Antibody recognition of a helix-turn-helix regulator

The target is a helix-turn-helix transcriptional regulator from Betaproteobacteria, or possibly one domain of it, and the binder is an antibody Fv.

Target: METLTAAELLAALGHESRLSIFRLLVEAGPAGVTASAIGEGLGMAPATLSFHLAHLSRVGLIQGRKEGRFIRYATDYAAMDDLLAFLTRNCCQGSGDCLPRTRAADSIAKRRGSLQKTASRPGTPLTSETETP

Starting design: VH: DVQLQESGPSLVKPSQTLSLTCSVTGDSIEDDVSSWIRKFPGNRLEYMGFVLNKRIINYNPSLKSRISITRDTSKNQYYLDLNSVTTEDTATYYCANSDKGYWGQGTLVTVSA VL: DIVLTQSPATLSVTPGNSVSLSCRASQSVSENLHWYQQKSHESPRLLIKYATSLLSGIPSRFSGSGSGTDFTLSINSVETEDFGMYFCQQRTINSRTFGGGTKLEIK

The predicted pose of the binder on its target:
């Protein structure tokens, strides 16, 4: 991804309304949401919504699909992933060591290098970790 | 021709969970925002929350610890669960698609010992 | 939390006269202000979306105006079918609240 392209995507997301639309669509998943339901969910007037959807679509952050009389929008997850990869590539002098998720992955790799039997109980999902500041 | 209909108990005891169903005919809920609103004695309206899909849910902050709104698109129904009710939760409960202007007829729920 | 204050609480009017109902928001809601009518034993009916947009099938004697914090619902030449409760609602990204209502009754 070119720096100019990344700057264009970030500029599109640098607006409260467009960021809210994008976050809603990211959470909705690949199936997407109709324009009318996005507007209802965000409390956004139709003309304002159409303006921002056009902007997000033009830069390639979302895609519209016509379904009869309606347009359904979904996040372009590949574009989002490419932007995130651009922002984090070659971090920390190329090591990746300063990223919290990268350090967790490296720690797992180190543990895998020490031979151990895993008698863990992987099937117990923890659902009670809602710690808010 | 879209119709919404609330169903559930008309009487609930304090500390119990109030559970209501909204049945929708004439359109699919899959593409709509599904919401609950209640009207207290004295004509005060309160927006309770909505669900758009399994992940997009918005609750009134005053109810956030007690409310759950869910849906079953295969039955074209969505649901309200309000935990730990008190007499203050006595109200007429409406399901609605407020963007399209469709409301159910409302169901009165009394919370009383 | 955005508080909507409707005034007056009760408005008595002779049919044929015109009235204005006020809704004031505690902070700006831009144009995201909506008006409902509720007659006795009926569900609320949406009259106006986004401060000024009259819904299809609503009589043209209804109109809305305002933006930001001060909004008005106007009824020109009130008819007997117009008596009932009127509510404003705001729908911002972070909150959705109703006003306390104005009762429109026959004088």
């Amino acid at each position: 991804m070119e720096t100019l392209t990344a700057a264009e995507l970030l500029a599109a997301l640098g607006h409260e309304s467009r960021l809210s639309i994008f976050r809603l669509l990211v959470e909705a998943g690949p199936a997407g949401v109709t324009a009318s339901a996005i507007g209802e969910g965000l409390g956004m007037a139709p003309a304002t919504l159409s303006f921002h959807l056009a902007h997000l679509s033009r830069v390639g952050l979302i895609q519209g699909r016509k379904e009869g009389r309606f347009i359904r929008y979904a996040t372009d997850y590949a574009a989002m992933d490419d932007l995130l990869a651009f922002l984090t590539r070659n971090c920390c002098q190329g090591s990746g060591d300063c990223l919290p998720r990268t350090r967790a992955a490296d720690s797992i790799a180190k543990r895998r290098g020490s031979l151990q039997k895993t008698a863990s109980r992987p099937g117990t999902p923890l659902t009670s970790e809602t710690e808010t500041p | 021709d879209v119709q919404l209909q609330e169903s559930g108990p008309s009487l609930v005891k304090p500390s119990q969970t109030l559970s209501l169903t909204c049945s929708v005919t004439g359109d699919s809920i899959e593409d709509d925002v599904s919401s609950w609103i209640r009207k207290f004695p004295g004509n005060r309206l309160e927006y309770m929350g909505f669900v758009l899909n399994k992940r997009i849910i918005n609750y009134n902050p005053s109810l956030k610890s007690r409310i759950s709104i869910t849906r079953d698109t295969s039955k074209n129904q969505y649901y309200l669960d309000l935990n730990s009710v008190t007499t203050e939760d006595t109200a007429t409960y409406y399901c609605a698609n407020s963007d399209k202007g469709y409301w159910g007829q409302g169901t009165l729920v009394t919370v009383s010992a | 939390d955005i508080v909507l204050t409707q005034s007056p609480a009760t408005l008595s009017v002779t049919p044929g006269n015109s009235v204005s109902l006020s809704c004031r928001a505690s902070q700006s809601v831009s144009e995201n202000l909506h008006w409902y009518q509720q007659k006795s034993h009926e569900s609320p009916r949406l009259l106006i979306k986004y401060a000024t947009s009259l819904l299809s099938g609503i009589p043209s004697r209804f109109s809305g105006s305002g933006s930001g914090t001060d909004f008005t619902l106007s009824i020109n030449s009130v008819e007997t079918e117009d008596f009932g409760m009127y509510f404003c609602q705001q729908r911002t990204i972070n909150s959705r609240t109703f006003g306390g209502g104005t009762k429109l009754e026959i004088k």

Numbering is sequential along each chain. H: and L: mark the heavy and light chains, and unprefixed residues belong to the target. All structures and binding outcomes here are computer predictions, not measurements.

The starting design lays its second heavy-chain loop against Leu24, Glu27, Ala28 and Val33. Both chains meet at the helix carrying Glu40 and Gly41, and the light chain continues along Gly43 to Pro46. Each variant is built on the incumbent, the best design so far, and compared with it.

The first variant combines H:D31F and L:R91Y. H:Asp31 touches Thr34 and forms a salt bridge with Arg72, while L:Arg91 forms one with Glu40. Predicted binding is weaker, and the starting design stays. No reliable pose emerges, plausibly because neither aromatic ring can replace a charge pair.

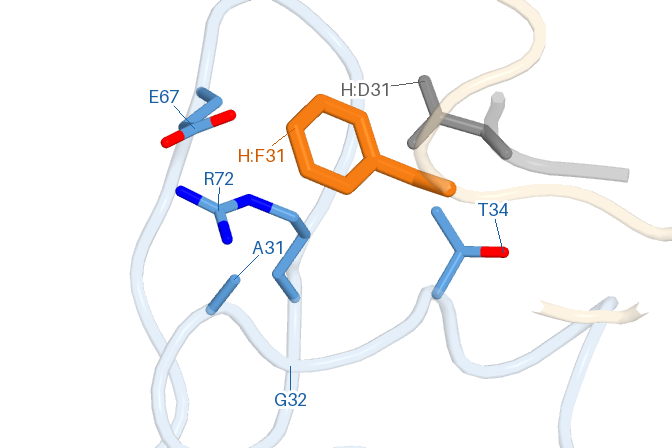
H:D31F near Thr34 and Arg72, with the old side chain gray, the new one orange and target residues blue. The close-ups each come from a single predicted structure, whose polar contacts are dashed; the text goes by what most predictions agree on, which may be fewer bonds.

Next come H:R55N and H:S98A, where the arginine rests against Glu27 and the serine hydrogen-bonds to Glu40. Predicted affinity is essentially unchanged, and neither is kept. Both new residues lack lasting target contacts and H:Asp31 leaves Thr34, so these interactions appear dispensable.

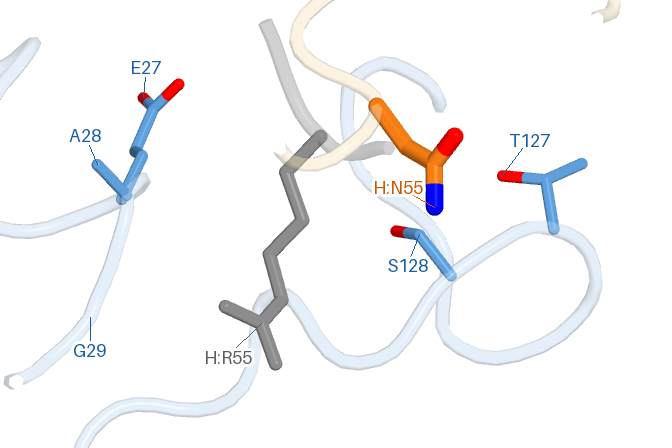
H:R55N with Glu27, Ala28 and Gly29.

H:D99N and L:R91K both concern Glu40. H:Asp99 makes a backbone hydrogen bond to it but brings a like charge close, and L:Arg91 pairs with it. The modelled interaction gets stronger, making this the incumbent. L:Lys91 keeps the salt bridge, and H:Asn99 only grazes Ser36, Ala37 and Glu40. Elsewhere L:Ile93 gains Leu42 and H:Ile56 loses Glu27. Relief of charge repulsion is a likely reason, though neither change is tested alone.

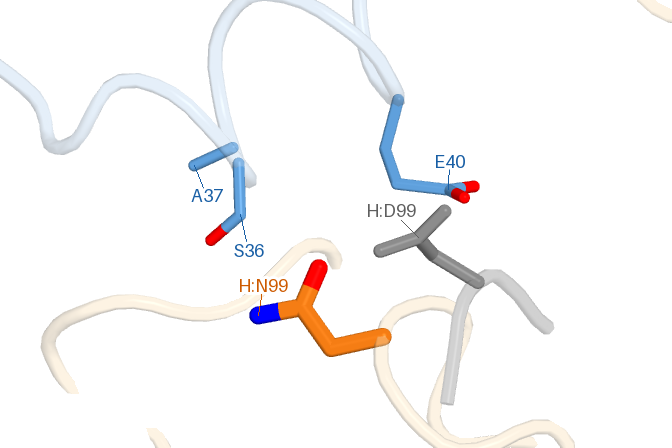
H:D99N with Ser36, Ala37 and Glu40.

H:V33K, H:F50I and H:S98T replace a valine and a serine lying against Glu40 and a phenylalanine covering Gly41. Predicted affinity decreases sharply, and the incumbent stands. The model finds no convincing pose. Lysine might complement Glu40 in charge, but its length, or the loss of the flat ring over glycine, may spoil the fit.

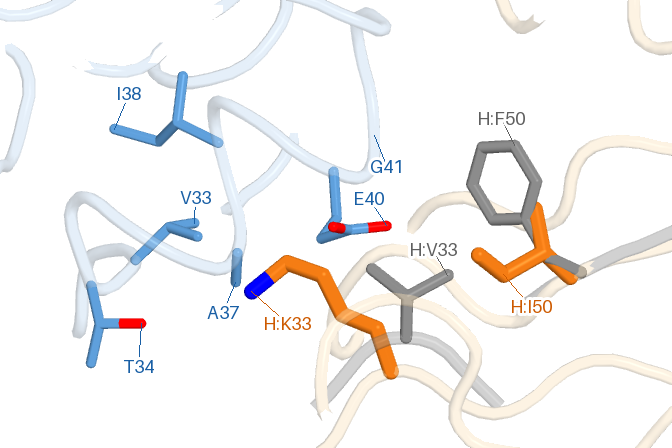
H:V33K and H:F50I laid onto the incumbent's pose, near Ala37, Glu40 and Gly41.

In the variant with H:R55I and L:N32G, the outgoing arginine brushes Glu27 and the asparagine hydrogen-bonds to the Gly43 backbone. Predicted binding holds level, and the changes are set aside. H:Ile55 settles against Glu27, while L:Gly32 hardly reaches Gly43. Either the hydrogen bond matters little or the new packing offsets its loss.

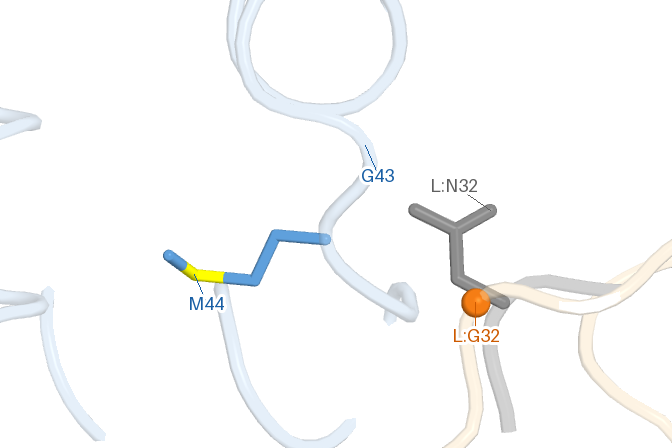
L:N32G with Gly43 and Met44.

H:D31Q alters the aspartate touching Thr34 and Arg72, and H:S98R the serine beside Glu40. The modelled interaction gets much weaker, so neither is adopted. No dependable pose remains. Glutamine gives up the charge pair, and arginine may be too large for the serine's place despite its attraction to glutamate.

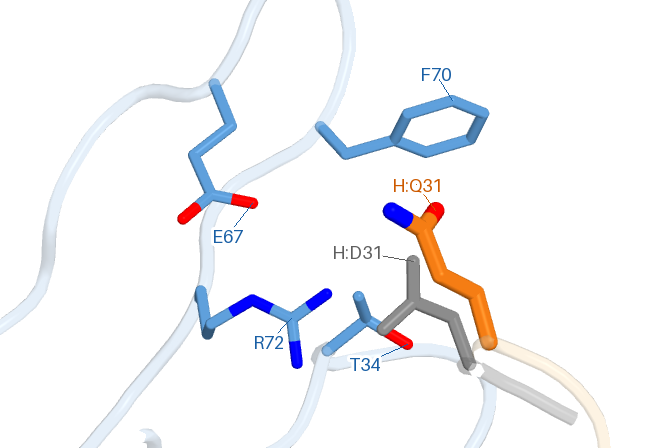
H:D31Q with Thr34, Glu67, Phe70 and Arg72.

H:F50T, H:S98M and L:K91Q together alter the ring over Gly41, the serine against Glu40 and the lysine paired with Glu40. Predicted affinity decreases, and the variant is dropped. Its placement is uncertain, but the loss of both an aromatic surface and a complementary charge could account for the decline.

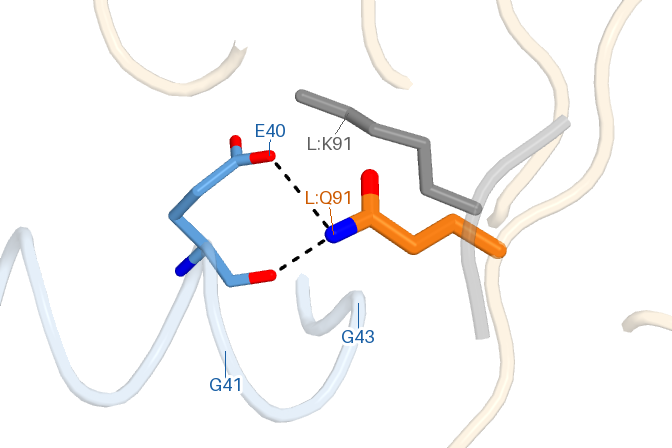
L:K91Q with Glu40, Gly41 and Gly43.

H:F50L and L:Y50R replace two aromatic residues. The phenylalanine covers Gly41, while the tyrosine lies along Met44, Ala45 and Pro46 and hydrogen-bonds to the Met44 backbone. Predicted binding is far weaker, leaving the incumbent in place. The complex has no trustworthy pose. Small residues and exposed backbone often suit broad rings, which leucine and arginine may imitate poorly.

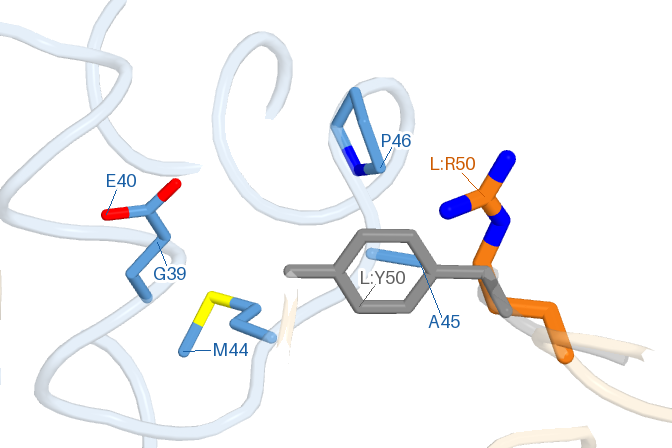
L:Y50R with Met44, Ala45 and Pro46.

H:D31S and H:S98H return to the aspartate at Thr34 and Arg72 and the serine at Glu40. Predicted affinity falls steeply, and both are discarded. Again the pose is unresolved. Lost charge pairing or crowding at H:98 could be responsible, and these variants do not separate the two.

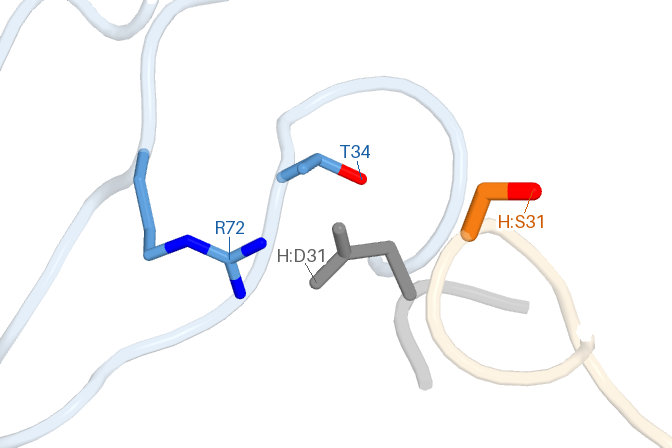
H:D31S with Thr34 and Arg72.

H:K54P replaces a lysine with no regular target partner, and L:I93E an isoleucine touching Leu42. Predicted binding is stronger, and both carry forward. L:Glu93 keeps that contact and adds a backbone-to-backbone hydrogen bond with Leu42, while H:Val33 gains Ala37. H:Pro54 stays off the target. Since the new bond needs no particular side chain, altered loop shape may explain the gain.

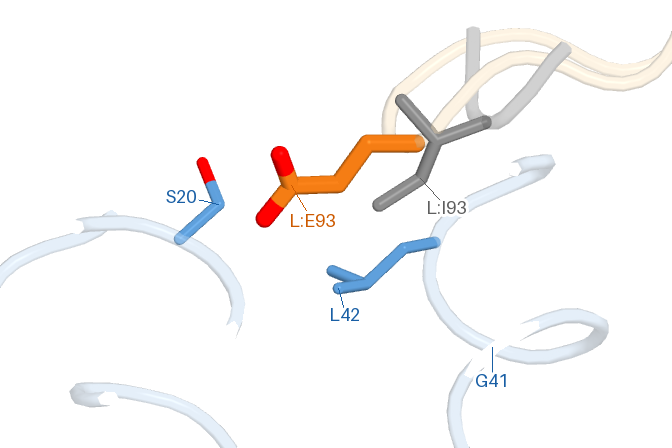
L:I93E with Ser20, Gly41 and Leu42.

The next variant joins H:I56V, H:N58R and L:Y50W. The isoleucine meets Leu24, Glu27 and Ala28, the asparagine has no lasting partner, and the tyrosine lines Met44 to Pro46. Predicted affinity increases greatly, and this becomes the incumbent. H:Val56 keeps the same neighbors, H:Arg58 forms a salt bridge with Glu27, and L:Trp50 trades the tyrosine's hydrogen bond for coverage extending to Gly43. H:Asn53 now touches Ala28 and hydrogen-bonds to its backbone, and H:Leu52 reaches Ala37. L:Glu93 loses its backbone bond and L:Glu31 its contact with Ala45. The new charge pair and broader ring are plausible contributors.

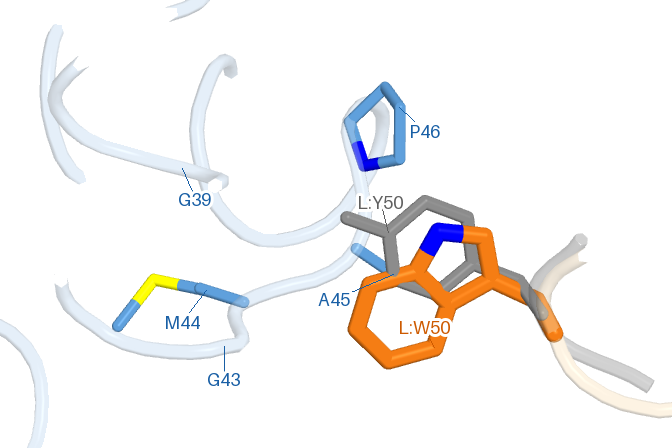
L:Y50W with Gly43, Met44, Ala45 and Pro46.

H:L52V and H:N53S shorten the leucine against Val33 and Ala37 and the asparagine bonded to Ala28. The modelled interaction is about as strong as before, and the incumbent remains. H:Val52 preserves the leucine's contacts, H:Ser53 only skims Ala28 and Val33, and H:Asp31 exchanges Thr34 for Phe70. This patch seems to tolerate smaller residues.

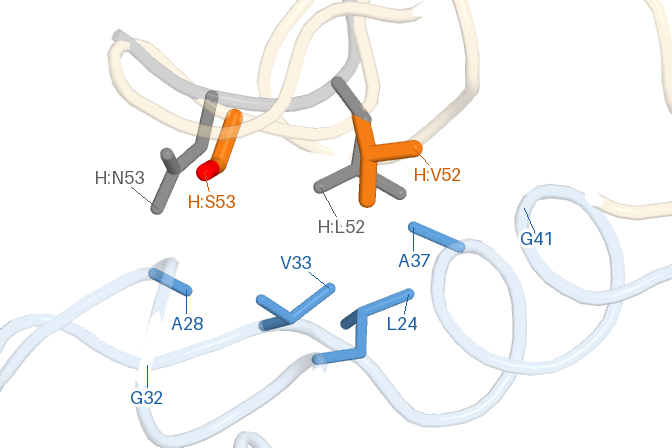
H:L52V and H:N53S with Ala28, Val33 and Ala37.

H:R58Y and L:R96L replace two arginines. The first pairs with Glu27, and the second pairs with Glu40 while hydrogen-bonding to the backbone of Glu40 and Gly41. Predicted binding is much weaker, and the arginines stay. No pose can be assigned with confidence, but neutral replacements would cost a salt bridge at each glutamate.

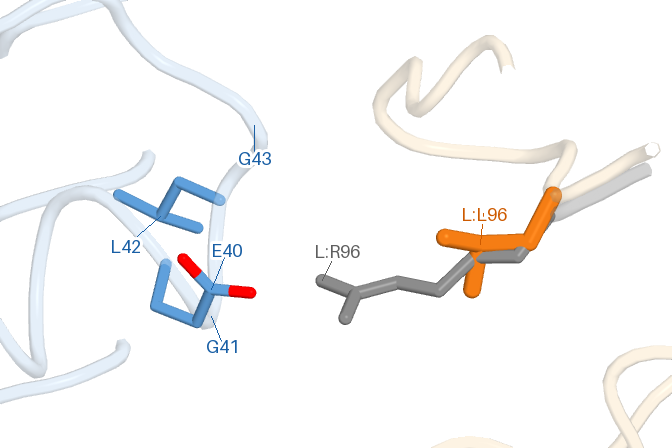
L:R96L with Glu40, Gly41, Leu42 and Gly43.

H:R55N and H:V56I change an arginine now against Ala28 and the valine against Leu24, Glu27 and Ala28. Predicted affinity hardly moves, and neither is retained. H:Ile56 makes the same contacts, while H:Asn55 lightly touches Glu27 and Ala28. This suggests that the earlier large gain owes little to valine itself.

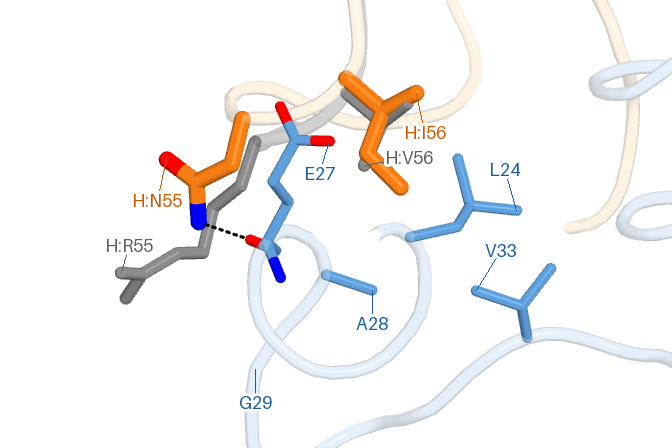
H:V56I and H:R55N with Leu24, Glu27 and Ala28.

H:V56W enlarges that same valine, and L:R96K replaces the arginine holding Glu40 and Gly41. The modelled interaction weakens greatly, and the variant is passed over. The pose shifts, with H:Trp56 meeting Leu24, Glu27 and Leu42, and L:Lys96 scarcely reaching Glu40. H:Leu52 gains Leu24, but the H:Asn53 hydrogen bond is lost, as are the contacts of H:Arg55 with Ala28 and H:Asp31 with Thr34. Tryptophan may be too bulky, and lysine may lack the reach and multiple hydrogen-bond donors of arginine.

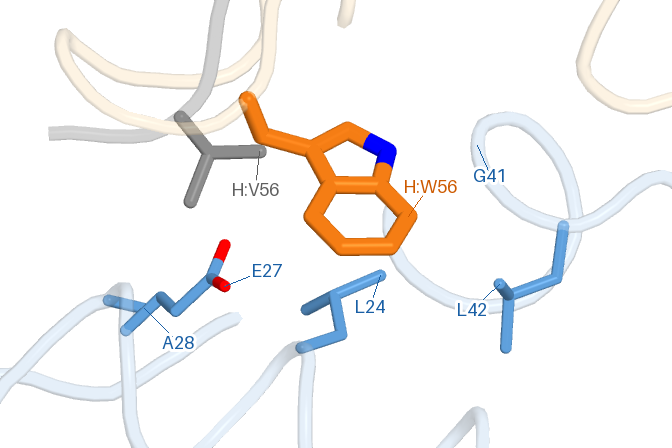
H:V56W with Leu24, Glu27, Ala28 and Leu42.

H:S34W and L:L55E change two residues with no persistent target contact. Predicted binding is stronger, and both are kept. Neither new residue engages the target. L:Glu93 regains its backbone bond to Leu42, while close contacts lapse between H:Asp31 and Thr34, H:Val33 and Ala37, and H:Asn53 and Ala28. The contacts do not explain the gain, which may be indirect.

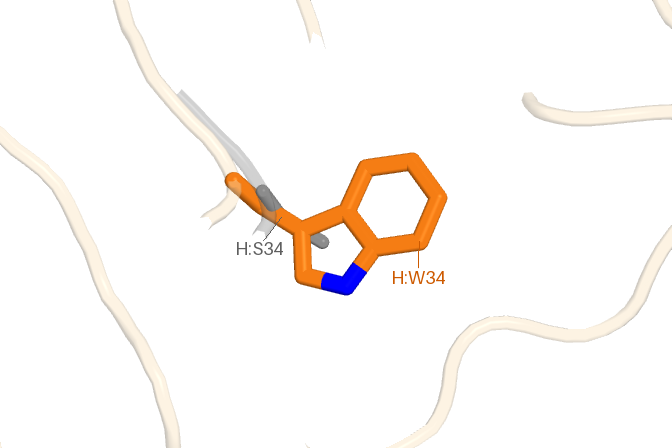
H:S34W, with no target residue near enough to be drawn.

This last incumbent is the best design overall, with a confidently modelled interface and far stronger predicted binding than the start. It carries H:S34W, H:K54P, H:I56V, H:N58R, H:D99N, L:Y50W, L:L55E, L:R91K and L:I93E.

Final design: VH: DVQLQESGPSLVKPSQTLSLTCSVTGDSIEDDVWSWIRKFPGNRLEYMGFVLNPRVIRYNPSLKSRISITRDTSKNQYYLDLNSVTTEDTATYYCANSNKGYWGQGTLVTVSA VL: DIVLTQSPATLSVTPGNSVSLSCRASQSVSENLHWYQQKSHESPRLLIKWATSLESGIPSRFSGSGSGTDFTLSINSVETEDFGMYFCQQKTENSRTFGGGTKLEIK

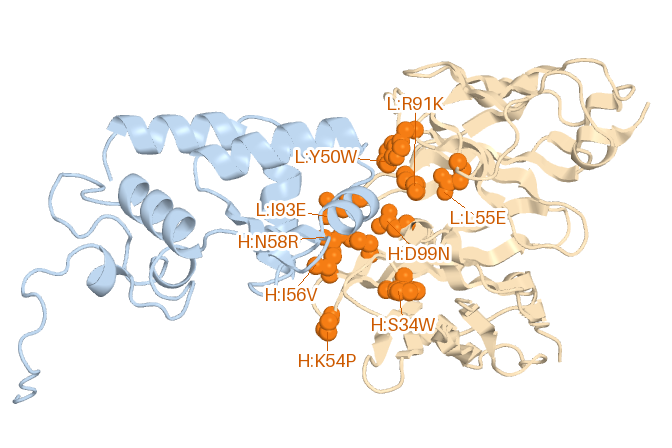
The final complex, with the target pale blue, the binder pale orange and side chains that differ from the start as orange spheres.

The predictions favor positive partners for the target's two glutamates: L:Lys91 and L:Arg96 for Glu40, and H:Arg58 for Glu27. Beside Glu40 they favor neutral H:Asn99, which finally hydrogen-bonds to the Ser36 backbone, along with compact H:Val33 and serine or alanine at H:98. Aromatic faces suit the glycine-containing stretch, with H:Phe50 over Gly41 and L:Trp50 along Gly43 to Pro46. Modest aliphatic residues at H:52 and H:56 suit Val33, Leu24 and Ala28. Hydrogen bonds from H:Asn53, L:Asn32 and L:Glu93 to the target backbone complete the interface, while H:55 is permissive.

The predictions disfavor removing those positive charges or rings, substituting lysine at L:96, and adding bulk at H:33, H:56 or H:98. Variants replacing H:Asp31 also fare poorly, although its salt bridge is not among the final contacts. Because every variant combines changes, these preferences are inferences rather than isolated effects.